# Nanobody mutations against an anti-sigma factor antagonist

The target is an anti-sigma factor antagonist from Streptosporangiaceae.

Target sequence: MTTRLGVTVSHEATHTLVTLTGELDVISGERLSTVFGKLSEEGGTRLVVDASELTFCDSMGLRLLLEAHDRAVEAGGFMKLAGVRGVFRRILTVTGLHAAFPIYETLADALETLDD

Starting nanobody, numbered sequentially along the chain: QWQLVESGGGLVQAGGSLRLSCTASGFLFSIDILGWYRQTAGNEREWVAFIFGDGFTVYADSVKGRFTISRDNAKNTVYLQMNSLKPEDTAVYYCAAQTGSGLEVSWGQGTPVTVSS

Computed backbone of the complex, before any changes:
Amino acid sequence: MTTRLGVTVSHEATHTLVTLTGELDVISGERLSTVFGKLSEEGGTRLVVDASELTFCDSMGLRLLLEAHDRAVEAGGFMKLAGVRGVFRRILTVTGLHAAFPIYETLADALETLDD
Amino acid sequence: QWQLVESGGGLVQAGGSLRLSCTASGFLFSIDILGWYRQTAGNEREWVAFIFGDGFTVYADSVKGRFTISRDNAKNTVYLQMNSLKPEDTAVYYCAAQTGSGLEVSWGQGTPVTVSS
């Protein structure tokens, strides 16, 4: 059985990069929830999420991302979204929740904001 | 077929409280996201608070600690308790709902809130 969502974590000098590929929904979101939980336990509060290869996101996917964002911000960090497109861009736009995240067109743009 | 009806708006002094209600009528399916937006003249609607079907809530930074969103699933109603109101909270408040099956958002008619200084 093939997995619908790929999640890759890369620990960088100034941030943690979380790369999402495929489809984020109620079933596949369990993997992402586990990843965010582990990052929180390890003190990972400076998150960059690369969504450029994310092809689907439903309301449960959005809920997981909002929770991770809130947790990071409450800990004094951030969660930035990069490469938002397709269905994921549409759900953020129609809900107005694009205003709830720092969003960048490309990963490179998001990384440029880390020079603090 | 289904619609959202807001109520509870009005005129209130700064520091006061209001409770907004939004009822979904004619709707038989669970609502995946219920939320409140607000809008001042000449500006885009801005997000205020959302509550998900599992009870998870999110708030805009400008209202955290002052506003509380809640839901009564038996009545298909969402509430926004607004405390410690400020003049900058003056806006038309809109209820919004989204089903879990689509990218559609349904809006209420809006209920005006005016907070005098």

All structures and binding outcomes here are computed predictions, and none comes from an experiment.

## Design 1: phenylalanine 52 to glutamine

Problem: What does mutating the binder's CDR2 phenylalanine 52 to glutamine do?

Solution: Predicted binding is far weaker, so the starting design remains the reference, the best so far. Phe52 rests against the target's helical Arg63 and Leu66, whereas the glutamine design cannot be placed reliably. A flexible polar side chain probably replaces the ring's broad surface poorly.

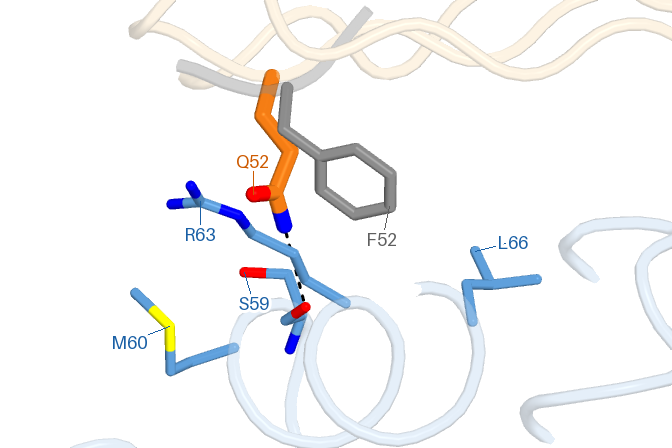
Phenylalanine 52 (old, gray) to glutamine (new, orange), with target Ser59, Arg63 and Leu66 in blue. The close-ups each come from a single predicted structure, whose polar contacts are dashed; the text goes by what most predictions agree on, which may be fewer bonds.

## Design 2: glycine 100 to leucine, glycine 102 to glutamate

Problem: What follows from changing glycine 100 to leucine and glycine 102 to glutamate in CDR3?

Solution: A predicted gain makes this the reference. Gly100 only grazes target Ser59, while Leu100 packs against Ser59 and Thr95. Position 102 has no lasting contact either way. Elsewhere, binder Lys64 gains a salt bridge to target Asp70, binder Gln98 meets Thr95, and binder Ile33 leaves Ser59. Neither mutation can be credited alone.

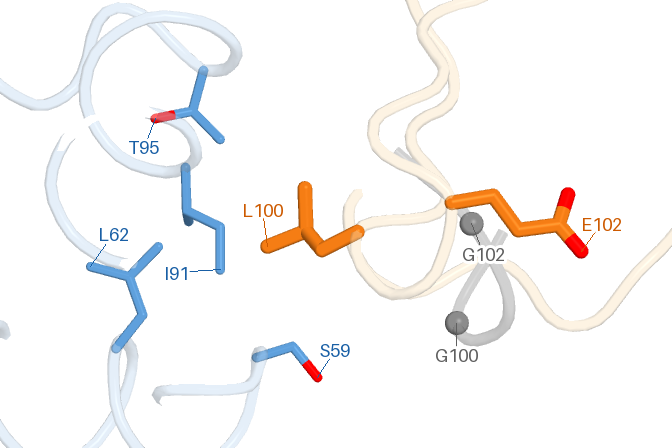
Glycine 100 to leucine and glycine 102 to glutamate, overlaid on the new pose near target Ser59 and Thr95.

## Design 3: leucines 100 and 103 to isoleucine

Problem: How does CDR3 respond to changing leucines 100 and 103 to isoleucine?

Solution: Predicted binding is weaker, and the reference stands. Residue 100 trades target Ser59 and Thr95 for Met60, while residue 103 keeps target Ile91 but loses Arg90. Binder Asp32's hydrogen bond to Ser59 and binder Lys64's salt bridge also disappear. Branching nearer the backbone may reposition the loop.

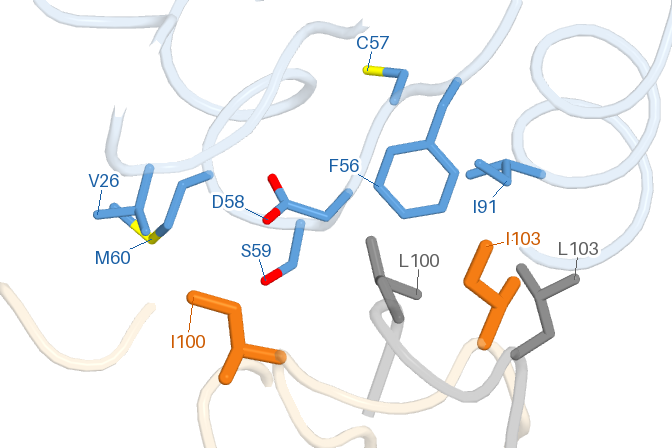
Leucines 100 and 103 to isoleucine, overlaid on the new pose near target Ser59, Met60 and Ile91.

## Design 4: phenylalanine 29 to aspartate

Problem: Does changing phenylalanine 29 to aspartate in CDR1 matter?

Solution: Predicted binding is stronger, and Asp29 joins the reference. Neither the ring nor the acid touches the target consistently, so contacts do not explain the gain.

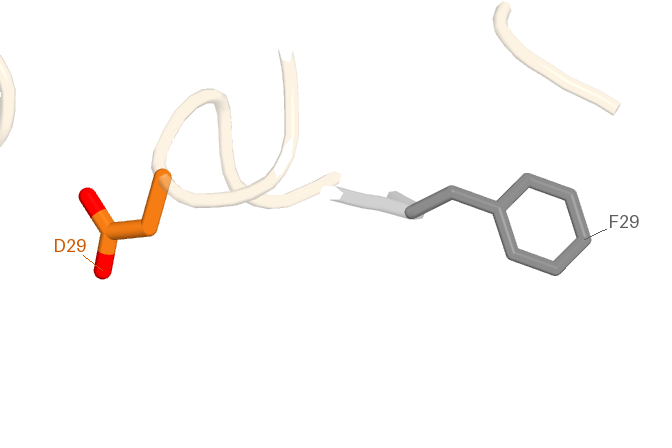
Phenylalanine 29 to aspartate, overlaid on the new pose, with no target residue nearby.

## Design 5: valine 58 to leucine

Problem: What is the effect of lengthening CDR2's valine 58 to leucine?

Solution: The predicted loss is large, so valine stays. Val58 sits against target Leu66, but no dependable pose emerges with leucine. Both are hydrophobic, which suggests that shape matters here.

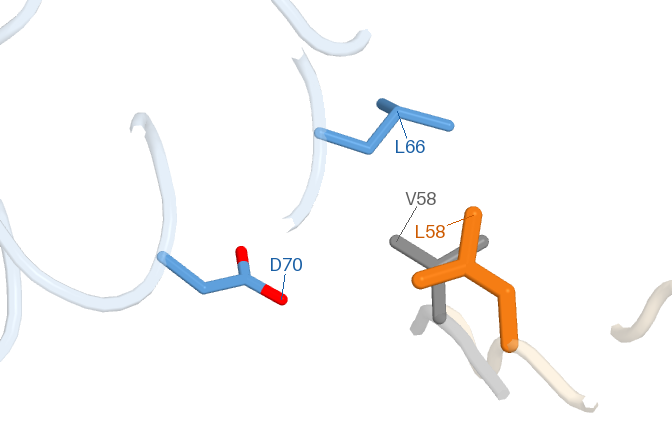
Valine 58 to leucine, beside target Leu66 and Asp70.

## Design 6: isoleucine 31 to valine

Problem: What happens on shortening CDR1's isoleucine 31 to valine?

Solution: This brings a predicted gain, and Val31 is carried forward. Neither side chain has a persistent target contact, leaving the benefit of removing a carbon unexplained.

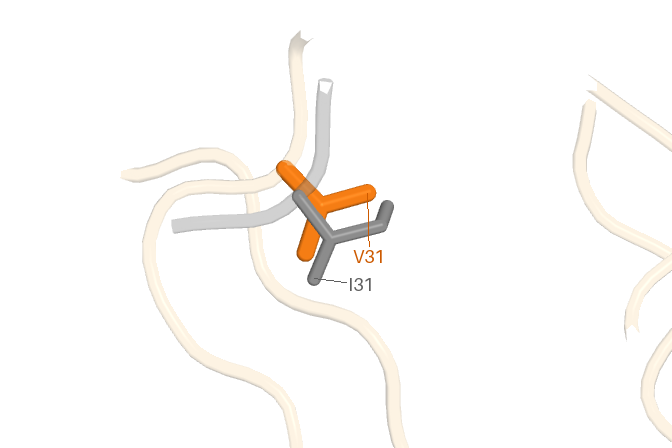
Isoleucine 31 to valine, with no target residue close enough to show.

## Design 7: aspartate 32 to tyrosine, valine 58 to phenylalanine

Problem: How do aspartate 32 to tyrosine in CDR1 and valine 58 to phenylalanine in CDR2 fare together?

Solution: Predicted binding weakens, and neither is kept. Tyr32 loses aspartate's hydrogen bond and packing with target Ser59. Phe58 retains target Leu66 and adds Asp70, Leu97 and Ala100. Binder Leu100 exchanges target Thr95 for Asp58 and Leu62, and binder Ile33 regains Ser59. The extra packing may not repay the lost hydrogen bond, though the mutations' effects cannot be separated.

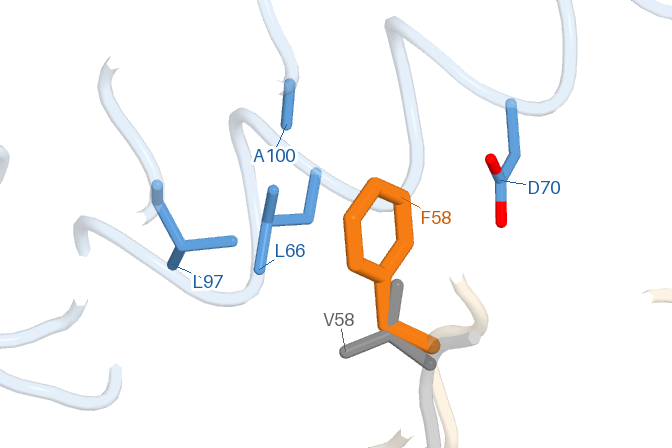
Valine 58 to phenylalanine, among target Leu66, Asp70, Leu97 and Ala100.

## Design 8: aspartate 32 to proline, phenylalanine 52 to leucine

Problem: What comes of pairing aspartate 32 to proline with phenylalanine 52 to leucine in the binder?

Solution: A large predicted loss leaves the reference unchanged. Asp32 bonds to target Ser59 and Phe52 covers target Arg63 and Leu66, and without them the binder's placement is uncertain. Proline lacks the hydrogen-bonding side chain and leucine the flat ring, so either could be responsible.

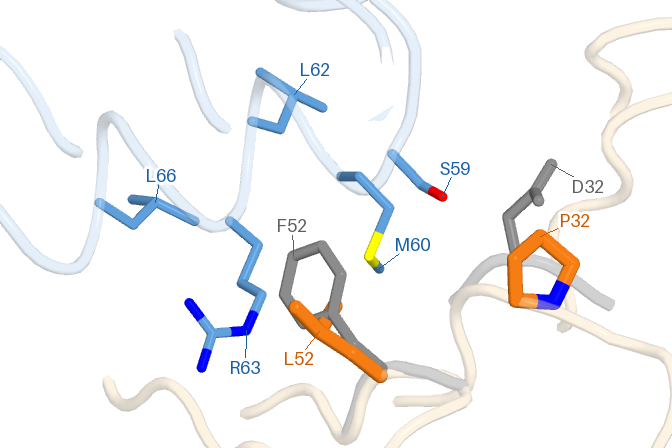
Aspartate 32 to proline and phenylalanine 52 to leucine, overlaid on the earlier pose near target Ser59, Arg63 and Leu66.

## Design 9: aspartate 32 to lysine

Problem: What does a charge reversal in CDR1, aspartate 32 to lysine, do?

Solution: Predicted binding is much weaker, so Asp32 remains. Lysine merely brushes target Ser59, losing the hydrogen bond. Binder Leu100 also leaves Ser59, and both it and Gln98 release target Thr95, although binder Ile33 and Val105 pick up target Ser59 and Val94, respectively. The serine appears to suit a short hydrogen-bond acceptor.

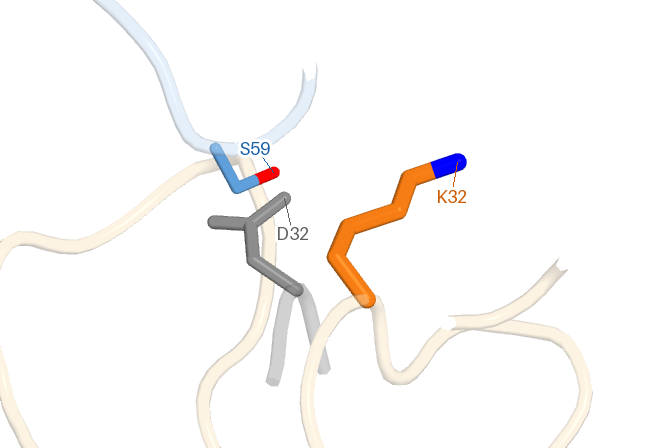
Aspartate 32 to lysine, beside target Ser59.

## Design 10: threonine 57 to arginine, leucine 100 to glycine

Problem: Where do threonine 57 to arginine in CDR2 and leucine 100 to glycine in CDR3 lead?

Solution: Predicted binding strengthens, giving a new reference. Residue 57 has no stable target contact before or after, and Gly100 gives up target Ser59 and Thr95. However, binder Glu102 now forms a salt bridge with target Arg90, while binder Ile33 and Asp54 reach target Ser59 and Met60, respectively. Glycine's flexibility may help position Glu102, but Arg57 could also contribute.

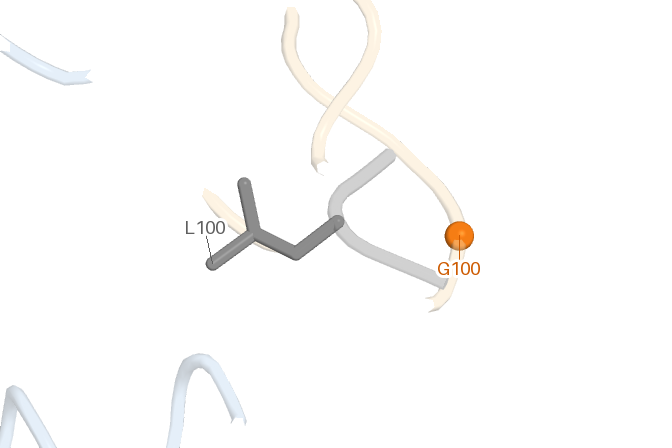
Leucine 100 to glycine, overlaid on the new pose, with no target residue in range.

## Design 11: isoleucine 33 to methionine, phenylalanine 52 to leucine

Problem: What if CDR1's isoleucine 33 to methionine accompanies CDR2's phenylalanine 52 to leucine?

Solution: The pair causes a large predicted loss and is dropped. In the reference, both residues touch target Ser59, with Phe52 also spanning Arg63 and Leu66. The replacements are still hydrophobic but yield no trustworthy pose, and the loss cannot be assigned to either from this design.

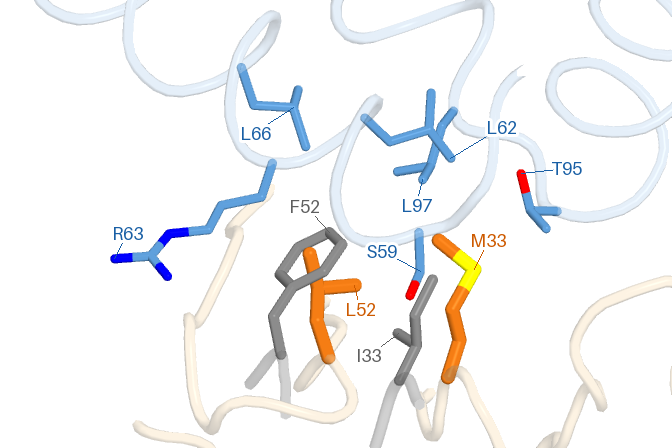
Isoleucine 33 to methionine and phenylalanine 52 to leucine, near target Ser59, Arg63 and Leu66.

## Design 12: phenylalanine 52 to leucine

Problem: How does the binder's phenylalanine 52 to leucine behave alone?

Solution: Predicted binding is far weaker, and Phe52 stays. Replacing the ring that lies across target Ser59, Arg63 and Leu66 is enough to make the pose unreliable. Hydrophobicity alone seems insufficient here.

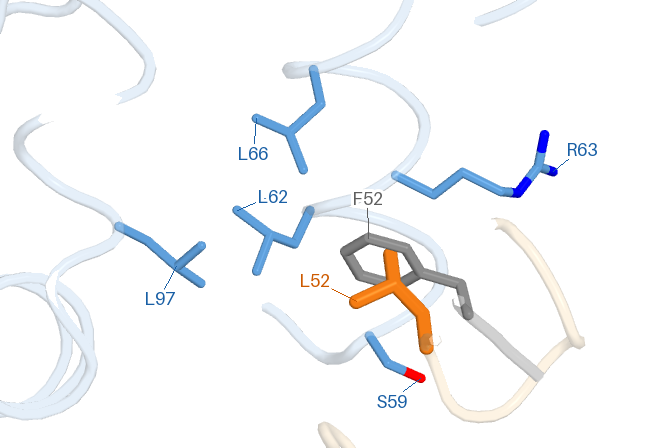
Phenylalanine 52 to leucine, facing target Ser59, Arg63 and Leu66.

## Design 13: aspartate 54 to proline

Problem: What results from mutating CDR2's aspartate 54 to proline?

Solution: The reference holds, as the predicted loss is large. Asp54 touches target Met60 and forms a salt bridge with Arg63, while proline keeps only packing against Arg63. The salt bridges of binder Lys64 and Glu102 vanish too, as does Phe52's contact with target Ser59. Both lost charge and a constrained backbone could contribute.

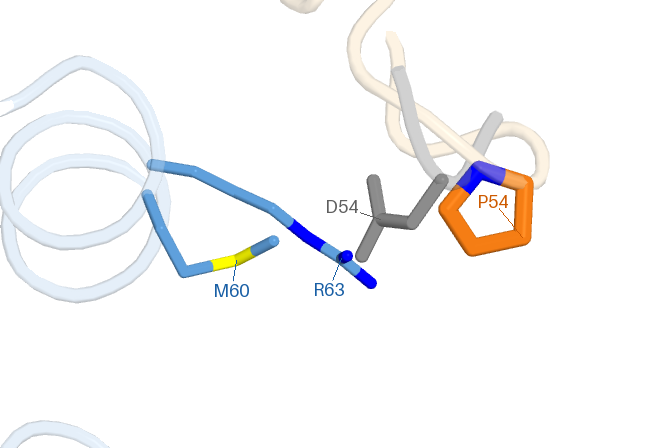
Aspartate 54 to proline, beside target Met60 and Arg63.

## Design 14: glutamate 102 to glycine

Problem: What happens on returning CDR3's glutamate 102 to glycine?

Solution: Predicted binding falls sharply, so Glu102 is retained. It holds target Arg90 through packing, a salt bridge and a backbone hydrogen bond, whereas glycine only skims target Ile91 and Val94. Binder Leu103 moves onto Arg90, but binder Phe52 and Asp54 lose target Ser59 and Met60. This single mutation supports a role for the charge pair.

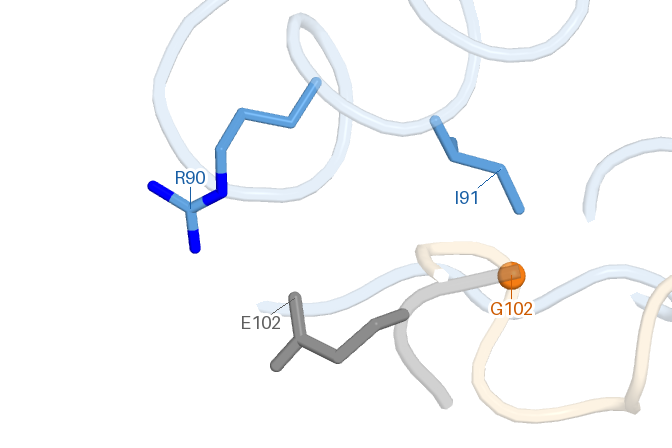
Glutamate 102 to glycine, near target Arg90 and Ile91.

## Design 15: phenylalanine 52 to isoleucine

Problem: How does the binder take phenylalanine 52 to isoleucine?

Solution: Much weaker predicted binding rules it out. Phe52's fit against target Ser59, Arg63 and Leu66 gives way to an uncertain pose. Like leucine, isoleucine probably cannot reproduce a flat aromatic face.

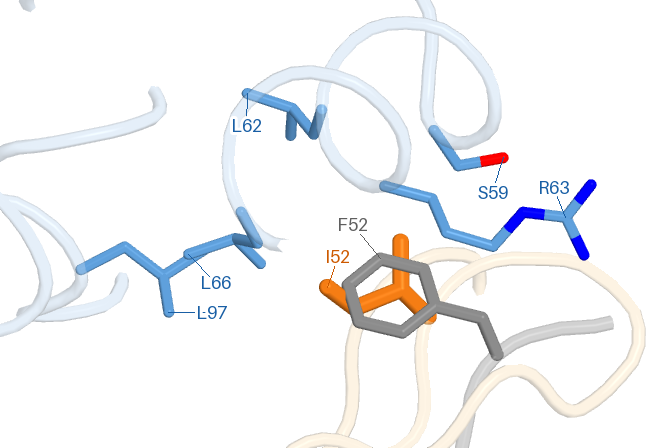
Phenylalanine 52 to isoleucine, with target Ser59, Arg63 and Leu66.

## Design 16: glutamine 98 to leucine, leucine 103 to tryptophan

Problem: What do glutamine 98 to leucine and leucine 103 to tryptophan do in CDR3?

Solution: They give a predicted loss and are not kept. Leu98 packs against target Thr95, which glutamine hardly reaches. Trp103 keeps target Ile91, adds Asp58, Ser59, Leu62 and Thr95, and hydrogen-bonds to the Cys57 backbone. Binder Phe50 also gains Thr95. Yet binder Phe52, Asp54 and Lys64 lose target Ser59, Met60 and Asp70, respectively, so the new packing may come at the expense of the fit elsewhere.

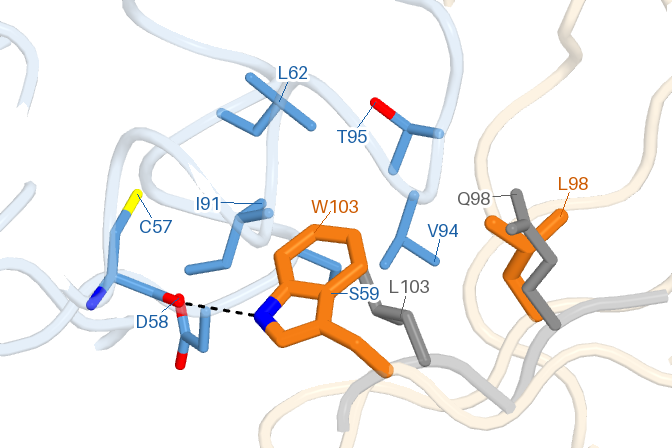
Glutamine 98 to leucine and leucine 103 to tryptophan, near target Cys57, Ile91 and Thr95.

## Design 17: phenylalanine 52 to serine

Problem: What follows from shrinking the binder's phenylalanine 52 to serine?

Solution: The predicted loss is large, and the reference is unchanged. Serine keeps target Arg63 but not Ser59 or Leu66. The pose shifts, bringing binder Phe50 onto target Leu62 and Leu66, perhaps filling the vacated space, and binder Trp47 onto target Gly96. The binder also loses its Ile33 contact and its Lys64 and Glu102 salt bridges.

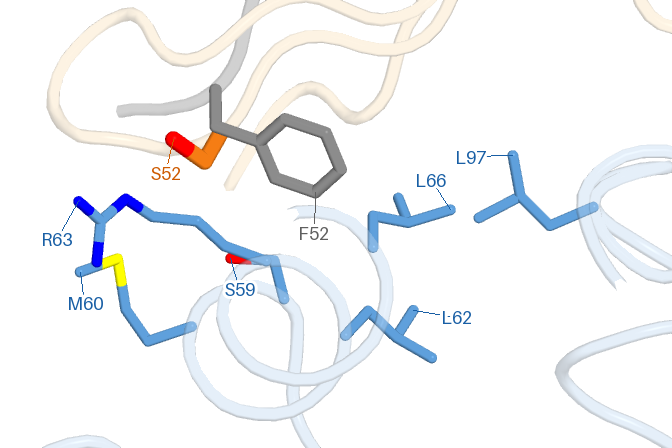
Phenylalanine 52 to serine, near target Leu62, Arg63 and Leu66.

## Design 18: phenylalanine 52 to aspartate, valine 58 to histidine

Problem: How does CDR2 fare with phenylalanine 52 to aspartate and valine 58 to histidine?

Solution: Predicted binding is far weaker, and both are discarded. Asp52 swaps the ring's packing for a salt bridge to target Arg63, while His58 keeps target Leu66 and hydrogen-bonds to Asp70. The binder shifts: its Trp47 and Phe50 gain contacts, but its Ile33 and Asp54 lose packing. The new polar bonds apparently cannot replace the ring, though histidine may share responsibility.

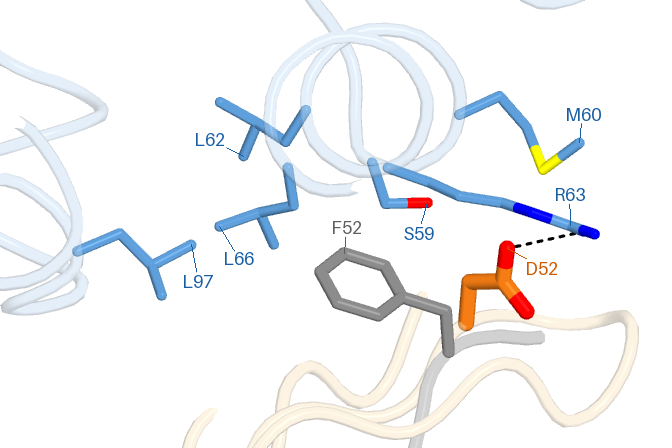
Phenylalanine 52 to aspartate, beside target Ser59, Arg63 and Leu66.

## The resulting nanobody

Design 10 is the best overall, with far stronger predicted binding than the start and a confidently modelled interface. It carries phenylalanine 29 to aspartate, isoleucine 31 to valine, threonine 57 to arginine and glycine 102 to glutamate.

Final sequence: QWQLVESGGGLVQAGGSLRLSCTASGFLDSVDILGWYRQTAGNEREWVAFIFGDGFRVYADSVKGRFTISRDNAKNTVYLQMNSLKPEDTAVYYCAAQTGSELEVSWGQGTPVTVSS

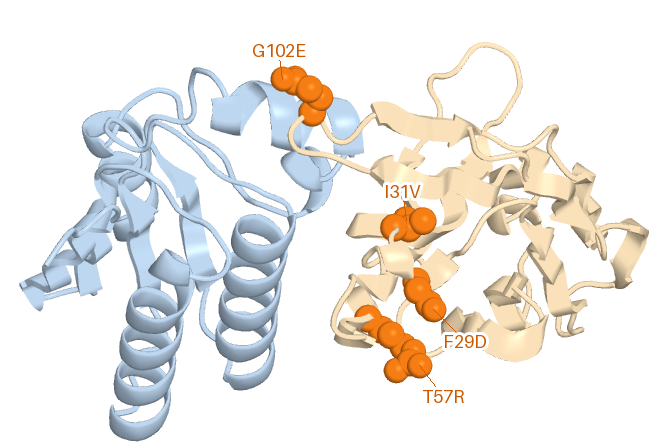
The final complex, with the target pale blue, the binder pale orange and side chains that differ from the start as orange spheres.

## What this target wants from a binder

The predictions favor phenylalanine at binder position 52, lying across target Ser59, Arg63 and Leu66, with valine at 58 beside Leu66. Around this patch they favor acidic binder residues: Asp32 for the hydrogen bond to target Ser59, and Asp54 and Glu102 for salt bridges to target Arg63 and Arg90. They also prefer binder Asp29, Val31 and the combination of Arg57 with Gly100, none of which steadily touches the target.

Binder Ile33 and Leu103 supply hydrophobic packing, though neither is varied alone. Binder Tyr37, Trp47, Phe50, Phe56 and Lys64 complete the modelled interface, with their alternatives untested.

The predictions disfavor aliphatic or polar replacements at binder position 52, leucine at 58, and removing the acids at 32, 54 or 102. Designs with larger rings at 58 or 103 add contacts while losing existing polar bonds, and their predicted binding is weaker.